Engineer: Which surface of the target does the binder cover?

Analyst: A largely helical patch of a MerR-family transcriptional regulator from an unclassified Pelosinus, where hydrophobic side chains lie among polar ones. All structures and binding outcomes here are computed, and none is measured.

Engineer: The target, possibly a single domain of the protein, is: MIPTIGRLASKFNLSRSTLRYYDSIGVLSPIKRGKGNYRIYSEEDCKRLEQIANYRQIGLSLQEIKEILDNKICIAALSLKTN

The starting 94-residue minibinder is: MSIKERFLKFIKKLFGNPLILKKFAKLAEDPEELKKLEEALKEFEEIAKIKDKKERNSKLAQAFARTIVESFPDDKEVKKAAKEAIKEFLRKNQ

Modelled complex:
């Protein structure tokens, strides 16, 4: 089953605008676009969103979550310092 | 060793934090909650068998986050401590 942005948002109690934002910052991007340019998410994308949701409930920021899921963990350790 | 002791030992070794340990110890006094912690321990033990270190550590952190959220859905202090424990665990084991 290929969930649309609306069905995926509903499953995780998120808004469509939240998922568009996740796409724009690269924390969760759809696997492809369908005819009419709508977003198509895979089963792997659903699993990643579940991971994002759990980490968000723990209190991690979206940037920290992206770094963890993309295996850039050293940036999270440096988050206490200014740029 | 009891289920409670095995669970707390596992958490202490990987995600050691005094607040987290105290909260799980208190939670484990409820037999229904202890049964849920036993299931989480089984999951942790299976993940620990994974040979690939990167996959194993990623799955351990994810399972820990889920366990915290399920065990303490409304406890902001425990969640904050868990956040720091996850970051430290992943930093040390990259």
């Amino acid at each position: 089953m290929i969930p649309t942005i609306g069905r995926l948002a509903s499953k995780f109690n998120l808004s469509r605008s939240t998922l568009r934002y996740y796409d724009s910052i690269g924390v969760l991007s759809p696997i492809k676009r369908g005819k009419g340019n709508y977003r198509i998410y895979s089963e792997e994308d659903c699993k990643r969103l579940e991971q994002i949701a759990n980490y968000r409930q723990i209190g991690l920021s979206l940037q920290e979550i992206k770094e963890i899921l993309d295996n850039k963990i050293c940036i999270a350790a440096l988050s206490l310092k200014t740029n | 060793m009891s289920i409670k002791e095995r669970f707390l030992k596992f958490i202490k070794k990987l995600f050691g934090n005094p607040l987290i340990l105290k909260k799980f110890a208190k939670l484990a006094e409820d037999p229904e909650e202890l049964k849920k912690l036993e299931e989480a321990l089984k999951e942790f033990e299976e993940i620990a068998k994974i040979k690939d270190k990167k996959e194993r550590n990623s799955k351990l952190a994810q399972a820990f986050a889920r366990t915290i959220v399920e065990s303490f859905p409304d406890d902001k202090e425990v969640k904050k401590a868990a956040k720091e424990a996850i970051k430290e665990f992943l930093r040390k084991n990259q």

Each round changes the incumbent, the best design so far. First, the binder's Ser58, in helix 4, grazes the target's Tyr55. If S58V were the only difference, would binding stay the same?

Analyst: No, it is predicted to increase, and S58V enters the incumbent. Valine lightly touches the target's Tyr55, Ile68 and Asn71. A nonpolar side chain probably suits this partly hydrophobic spot.

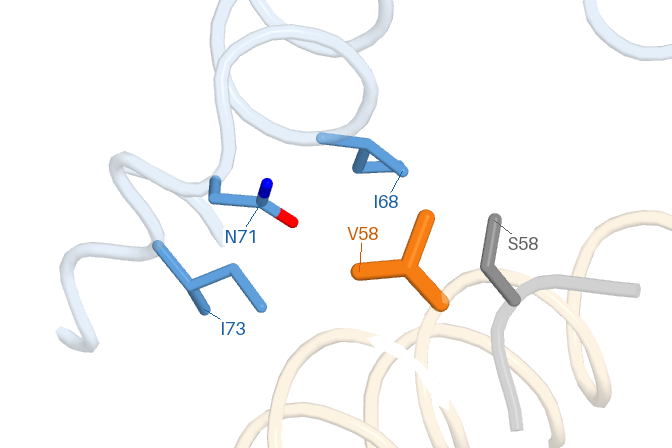
S58V near the target's Ile68, Asn71 and Ile73, with the old side chain gray, the new one orange and target residues blue. The close-ups each come from a single predicted structure, whose polar contacts are dashed; the text goes by what most predictions agree on, which may be fewer bonds.

Engineer: The binder's Gln62, in helix 4, hydrogen-bonds to the target's Gln51 and rests against it and Tyr55. Leu90, in helix 5, lies against the target's Ile68 and Ile73. With Q62L and L90F, does the binder become less sticky?

Analyst: Yes, far less, by prediction. Both keep their packing partners, but leucine cannot hydrogen-bond to Gln51. That loss may matter, though phenylalanine's bulk could share the blame.

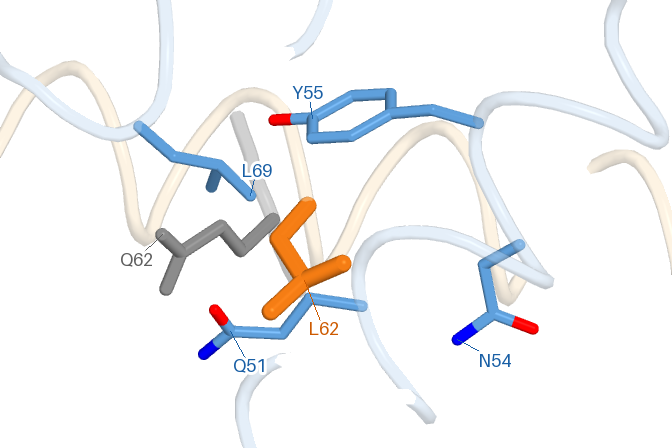
Q62L with the target's Gln51, Asn54, Tyr55 and Leu69.

Engineer: The binder's Val58 has those light contacts, and its Arg66, in helix 4, leans on the target's Asn54. What consequence do V58A and R66E have?

Analyst: Predicted binding becomes weaker. Alanine no longer reaches the target's Ile68, and glutamate only brushes Asn54. Either thinned contact, or the charge reversal, could be responsible.

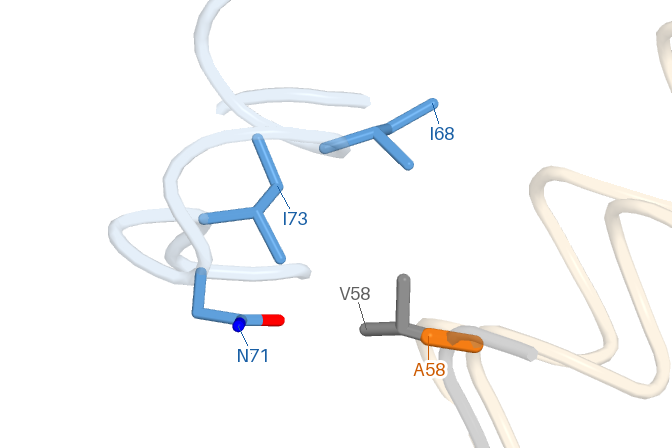
V58A with the target's Ile68, Asn71 and Ile73.

Engineer: Back to the binder's Leu90, against the target's Ile68 and Ile73. Does L90M reduce binding?

Analyst: Yes, the prediction is lower. Methionine meets the same isoleucines, so the contacts don't explain it. Perhaps branched leucine fits better than a flexible chain.

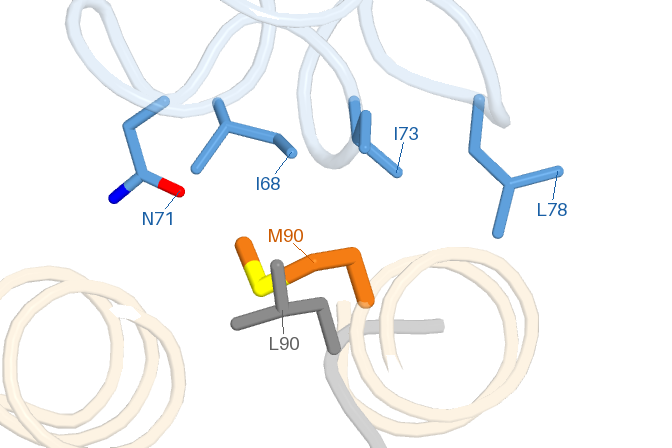
L90M with the target's Ile68, Asn71, Ile73 and Leu78.

Engineer: The binder's Arg66 rests on the target's Asn54, while Ala82, in helix 5, grazes the target's Ile58. What happens with R66F and A82G?

Analyst: Binding probably deteriorates sharply, and no reliable bound arrangement emerges. Glycine may loosen the helix, or an aromatic ring may suit Asn54 poorly.

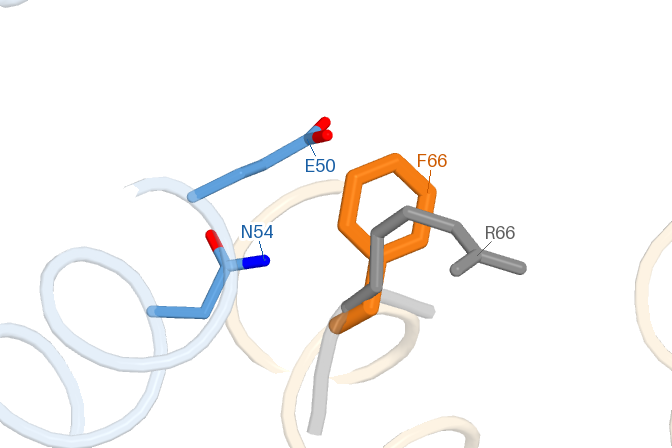
R66F with the target's Glu50 and Asn54.

Engineer: The binder's Ala82 just reaches the target's Ile58, and Glu84, in the same helix, has no steady partner. If A82V and E84F were the only differences, would binding stay the same?

Analyst: No, it is expected to decrease. Phe84 finds no lasting contact. Val82 presses on Ile58, but the binder's Ile68, Lys79 and Lys83 all lose their packing there, which suggests that valine crowds out its neighbors.

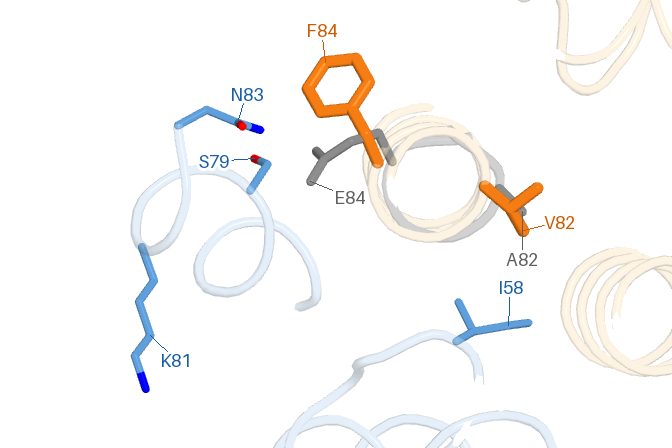
A82V and E84F with the target's Ile58, Ser79, Lys81 and Asn83.

Engineer: The binder's Val69, in helix 4, sits against the target's Asn54, Gln57 and Ile58. With V69T, is the binder less sticky?

Analyst: Yes, in the prediction. Threonine keeps Gln57 and Ile58 but loses Asn54. Its shape resembles valine's, so the likely cost is a hydroxyl where a methyl fitted.

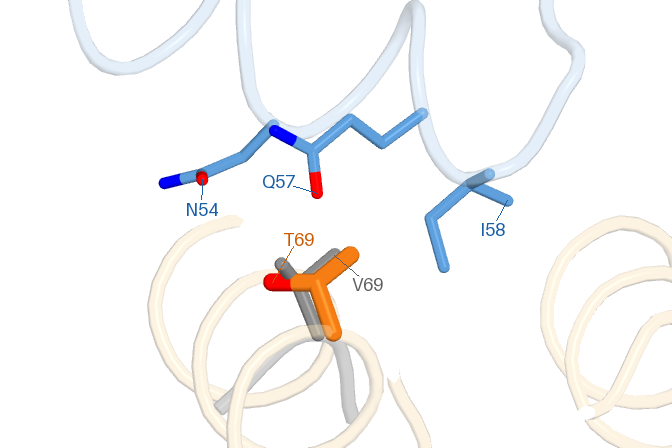
V69T with the target's Asn54, Gln57 and Ile58.

Engineer: The binder's Ala65, also in helix 4, nestles against the target's Tyr55. What consequence does A65F have?

Analyst: Modelled binding becomes far weaker, with no dependable placement of the binder. The helix probably lies too close to the target here to admit a ring.

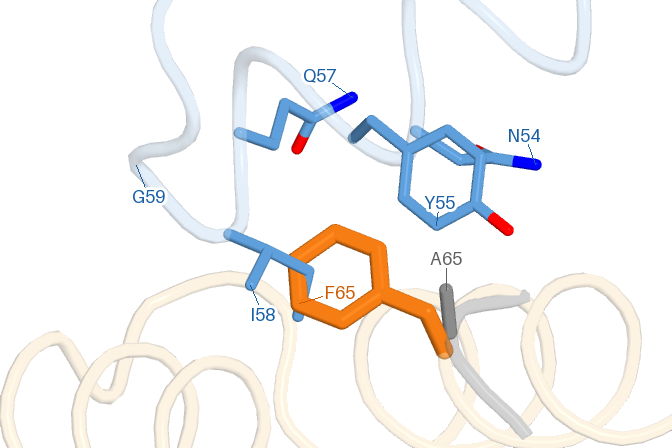
A65F laid onto the earlier design's pose, with the target's Asn54, Tyr55, Gln57, Ile58 and Gly59.

Engineer: The binder's Lys54, in helix 4, skims the target's Asn71. Does K54H reduce binding?

Analyst: No, predicted binding holds about level, and the incumbent stays. Histidine rests against Asn71 and hydrogen-bonds to it. An exposed bond like this may only replace one with water.

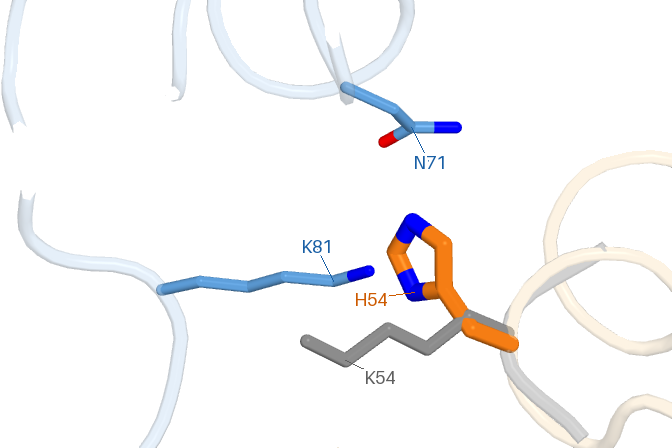
K54H with the target's Asn71 and Lys81, the old binder laid onto the new pose.

Engineer: The binder's Gln62 bonds to the target's Gln51 and meets Tyr55, while Arg91, in helix 5, lies on the target's Ile75. What happens with Q62M and R91Q?

Analyst: Binding probably deteriorates. Methionine adds the target's Leu69 to its packing partners but gives up the Gln51 bond. Gln91 leaves Ile75 and only brushes the target's Leu78 and Ser79. Either loss could outweigh the added packing.

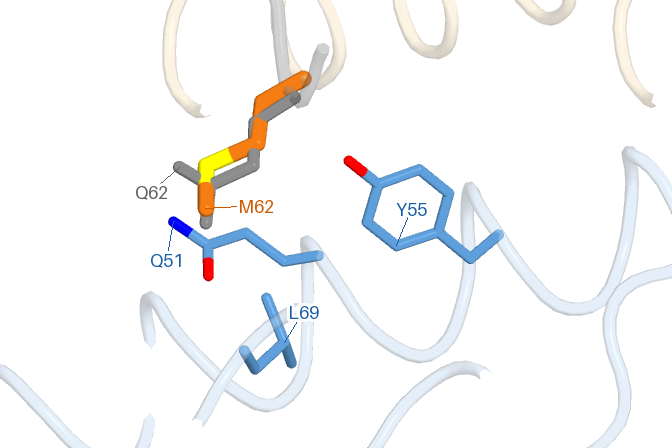
Q62M with the target's Gln51, Tyr55 and Leu69.

Engineer: The binder's Arg66 leans on the target's Asn54, and Glu84 has no regular contact. If R66K and E84Y were the only differences, would binding stay the same?

Analyst: No, it is predicted to increase, and both join the incumbent. Lys66 only grazes Asn54, Tyr84 has no steady partner, and the binder's Gln94 now meets the target's Ile73. The changed residues' own contacts don't explain the gain, and neither can be credited alone.

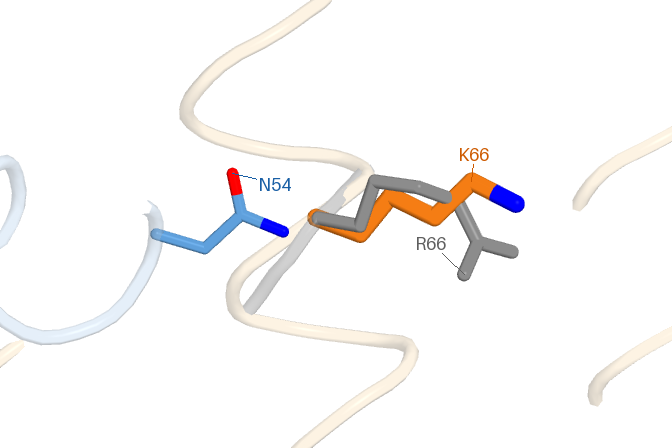
R66K with the target's Asn54.

Engineer: In helix 5, the binder's Lys79 rests on the target's Ile58, which Ala82 also brushes. With K79R and A82R, is the binder less sticky?

Analyst: Yes, much less in the model, which finds no convincing complex. Arginine at 82 plausibly overfills the space beside Ile58, though K79R may contribute.

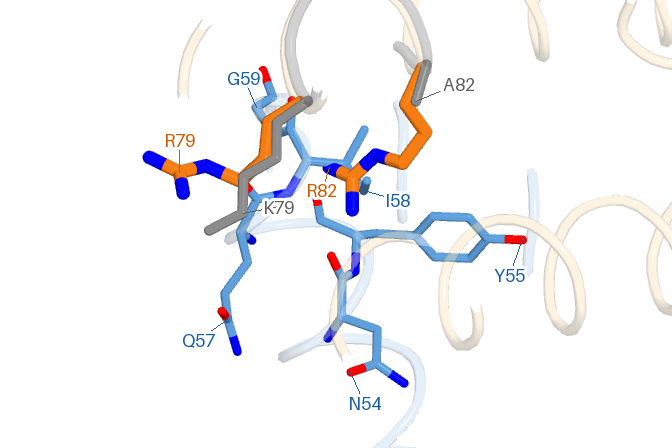
K79R and A82R laid onto the earlier design's pose, with the target's Asn54, Tyr55, Gln57, Ile58 and Gly59.

Engineer: The binder's Lys83, in helix 5, lies along the target's Ile58, Gly59 and Leu60, and Leu90 now meets the target's Ile68. What consequence do K83A and L90F have?

Analyst: Computed binding becomes weaker. Phe90 reaches both Ile68 and Ile73, but Ala83 only skims Ile58 and Leu60. Lysine's long hydrocarbon stem probably provides useful cover, although L90F could also be costly.

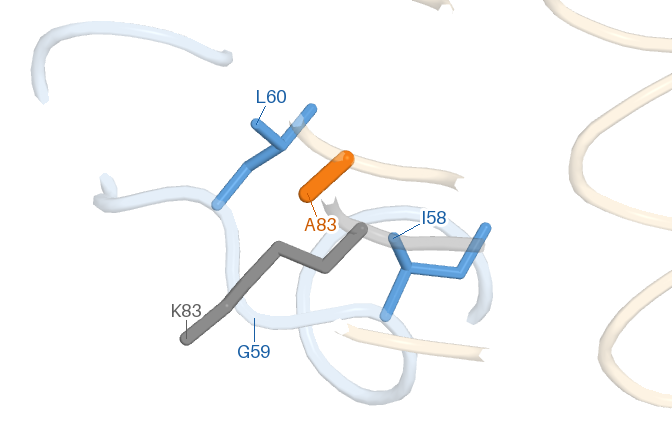
K83A with the target's Ile58, Gly59 and Leu60.

Engineer: The binder's Ile68, in helix 4, and Lys79 both contact the target's Ile58. Do I68S and K79Y reduce binding?

Analyst: No, predicted binding roughly holds, and neither is kept. Ser68 hardly reaches Ile58, while Tyr79 lies against it and the target's Gln57, hydrogen-bonding to the latter. Gains and losses may cancel. Elsewhere, the binder's Tyr84 meets the target's Leu80, but the binder's Glu70 nears the target's like-charged Glu50.

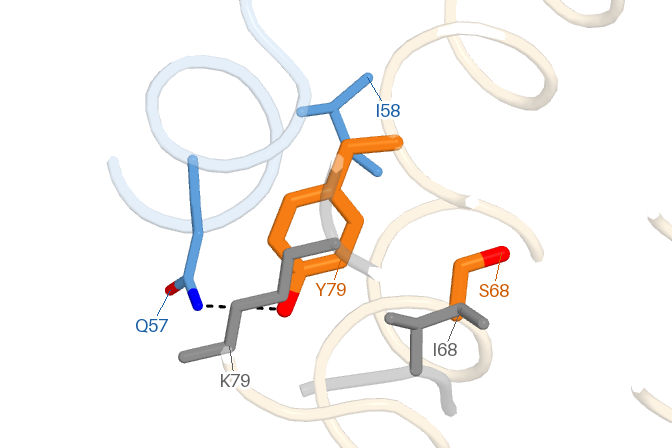
K79Y and I68S with the target's Gln57 and Ile58.

Engineer: The binder's Gln62 engages the target's Gln51 and Tyr55, and Val69 covers the target's Asn54, Gln57 and Ile58. What happens with Q62R and V69S?

Analyst: Binding probably deteriorates greatly, and the model cannot place the binder with confidence. Serine may repeat threonine's problem with less packing, and arginine may be too long for position 62.

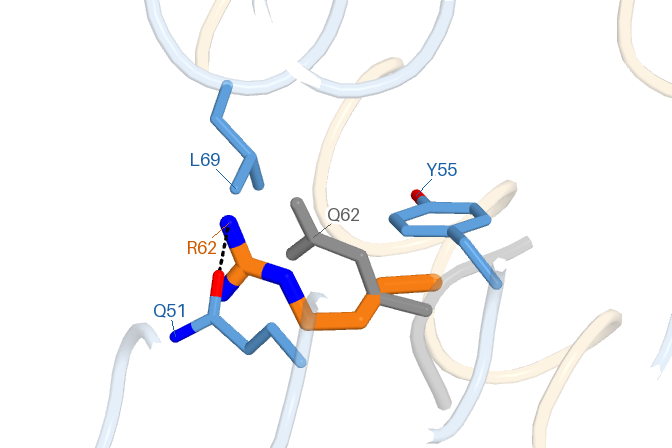
Q62R with the target's Gln51, Tyr55 and Leu69.

Engineer: The binder's Ala65 sits against the target's Tyr55. Lys87, in helix 5, lies on the target's Leu60 and forms a salt bridge with its Glu64. If A65F and K87R were the only differences, would binding stay the same?

Analyst: No, it is predicted to fall steeply, without a trustworthy pose. A65F alone does the same, so this says little about arginine at 87.

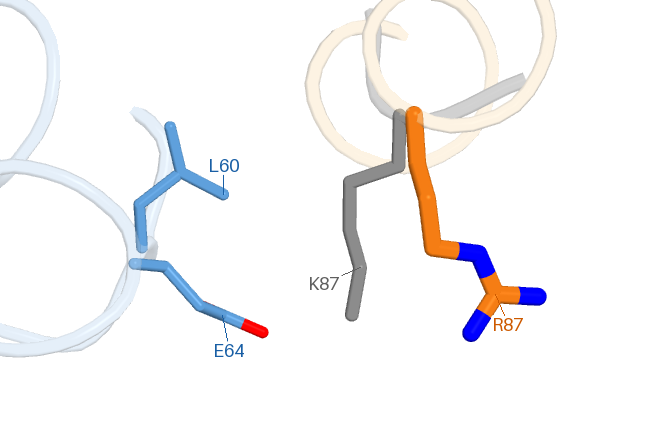
K87R laid onto the earlier design's pose, with the target's Leu60 and Glu64.

Engineer: Again the binder's Ala65 touches the target's Tyr55, and Lys66 grazes the target's Asn54. With A65N and K66G, is the binder less sticky?

Analyst: Yes, predicted to be far less, with no settled binding arrangement. Even asparagine may be too large at 65, and glycine could destabilize helix 4.

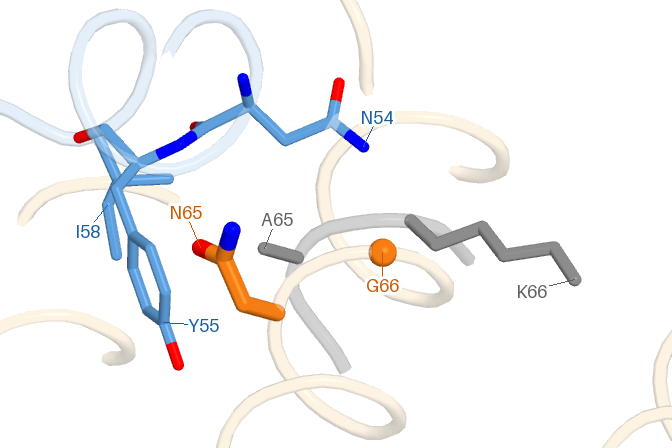
A65N and K66G with the target's Asn54, Tyr55 and Ile58.

Engineer: The binder's Ala61, in helix 4, brushes the target's Tyr55, beside Gln62 and its bond to the target's Gln51. What consequence do A61S and Q62N have?

Analyst: Predicted binding becomes stronger, and both enter the incumbent. Ser61 hydrogen-bonds to Tyr55. Asn62 still lies against Gln51 and Tyr55, and bonds to the target's Asn54 and the Gln51 backbone. The binder's Val58 gains packing on the target's Ile68 and a backbone hydrogen bond with Tyr55, while Ala65 and Val69 lose some earlier packing. Short polar side chains seem to suit this spot, though their contributions cannot be separated.

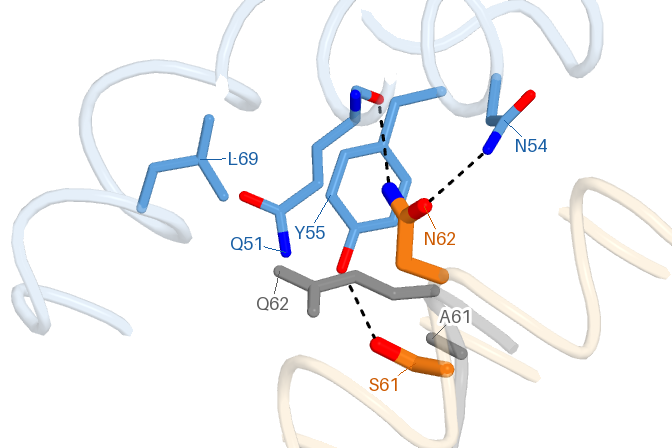
Q62N and A61S with the target's Gln51, Asn54, Tyr55 and Leu69.

Engineer: The binder's Ile3, in helix 1, and Asn17, in a loop, make no steady contact with the target. Do I3V and N17T reduce binding?

Analyst: No, it is expected to hold about level, so the incumbent stands. The binder's Gln94 picks up the target's Ile75, but neither new residue finds a partner, which probably explains the indifference.

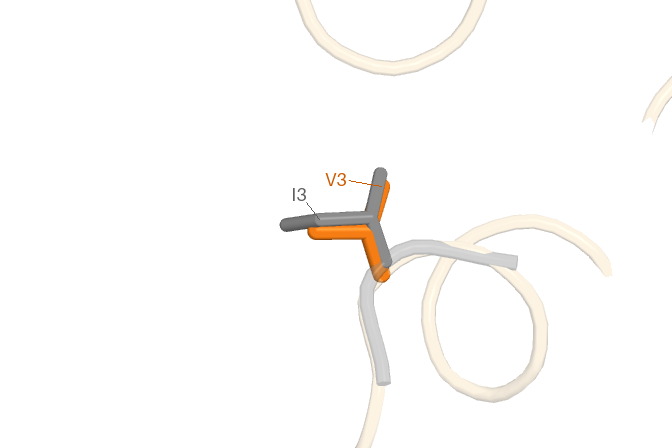
I3V, with no target residue close enough to be drawn.

Engineer: Which design comes out best overall?

Analyst: The one carrying S58V, A61S, Q62N, R66K and E84Y. It is predicted to bind far better than the start, with a confidently modelled interface. Its sequence is: MSIKERFLKFIKKLFGNPLILKKFAKLAEDPEELKKLEEALKEFEEIAKIKDKKERNVKLSNAFAKTIVESFPDDKEVKKAAKYAIKEFLRKNQ

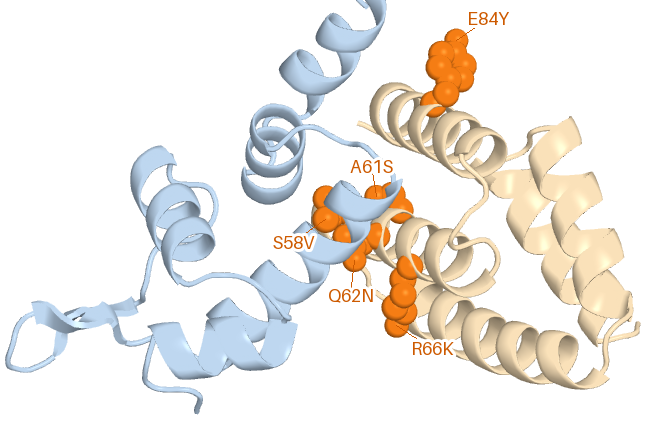
The final complex, with the target pale blue, the binder pale orange and side chains that differ from the start as orange spheres.

Engineer: So what does this target want from a binder?

Analyst: The predictions favor an interface carried by helices 4 and 5. The binder's Ala65, Ile68, Lys79 and Ala82 surround the target's Ile58, with Val69 alongside on Gln57. The binder's Val58 and Leu90 give nonpolar cover to the target's Ile68, and Leu90 also to Ile73. Short polar residues at binder positions 61 and 62 bond with the target's Gln51, Asn54 and Tyr55. The binder's Lys83 and Lys87 lay their stems over the target's Leu60, with Lys87 pairing with Glu64.

They disfavor bulk at binder position 65, a hydroxyl at 69 and methionine at 90. Less certainly, because these changes come in pairs, they disfavor replacing alanine at 82, long or greasy residues at 62, shortening Lys83, and glycine in either interface helix.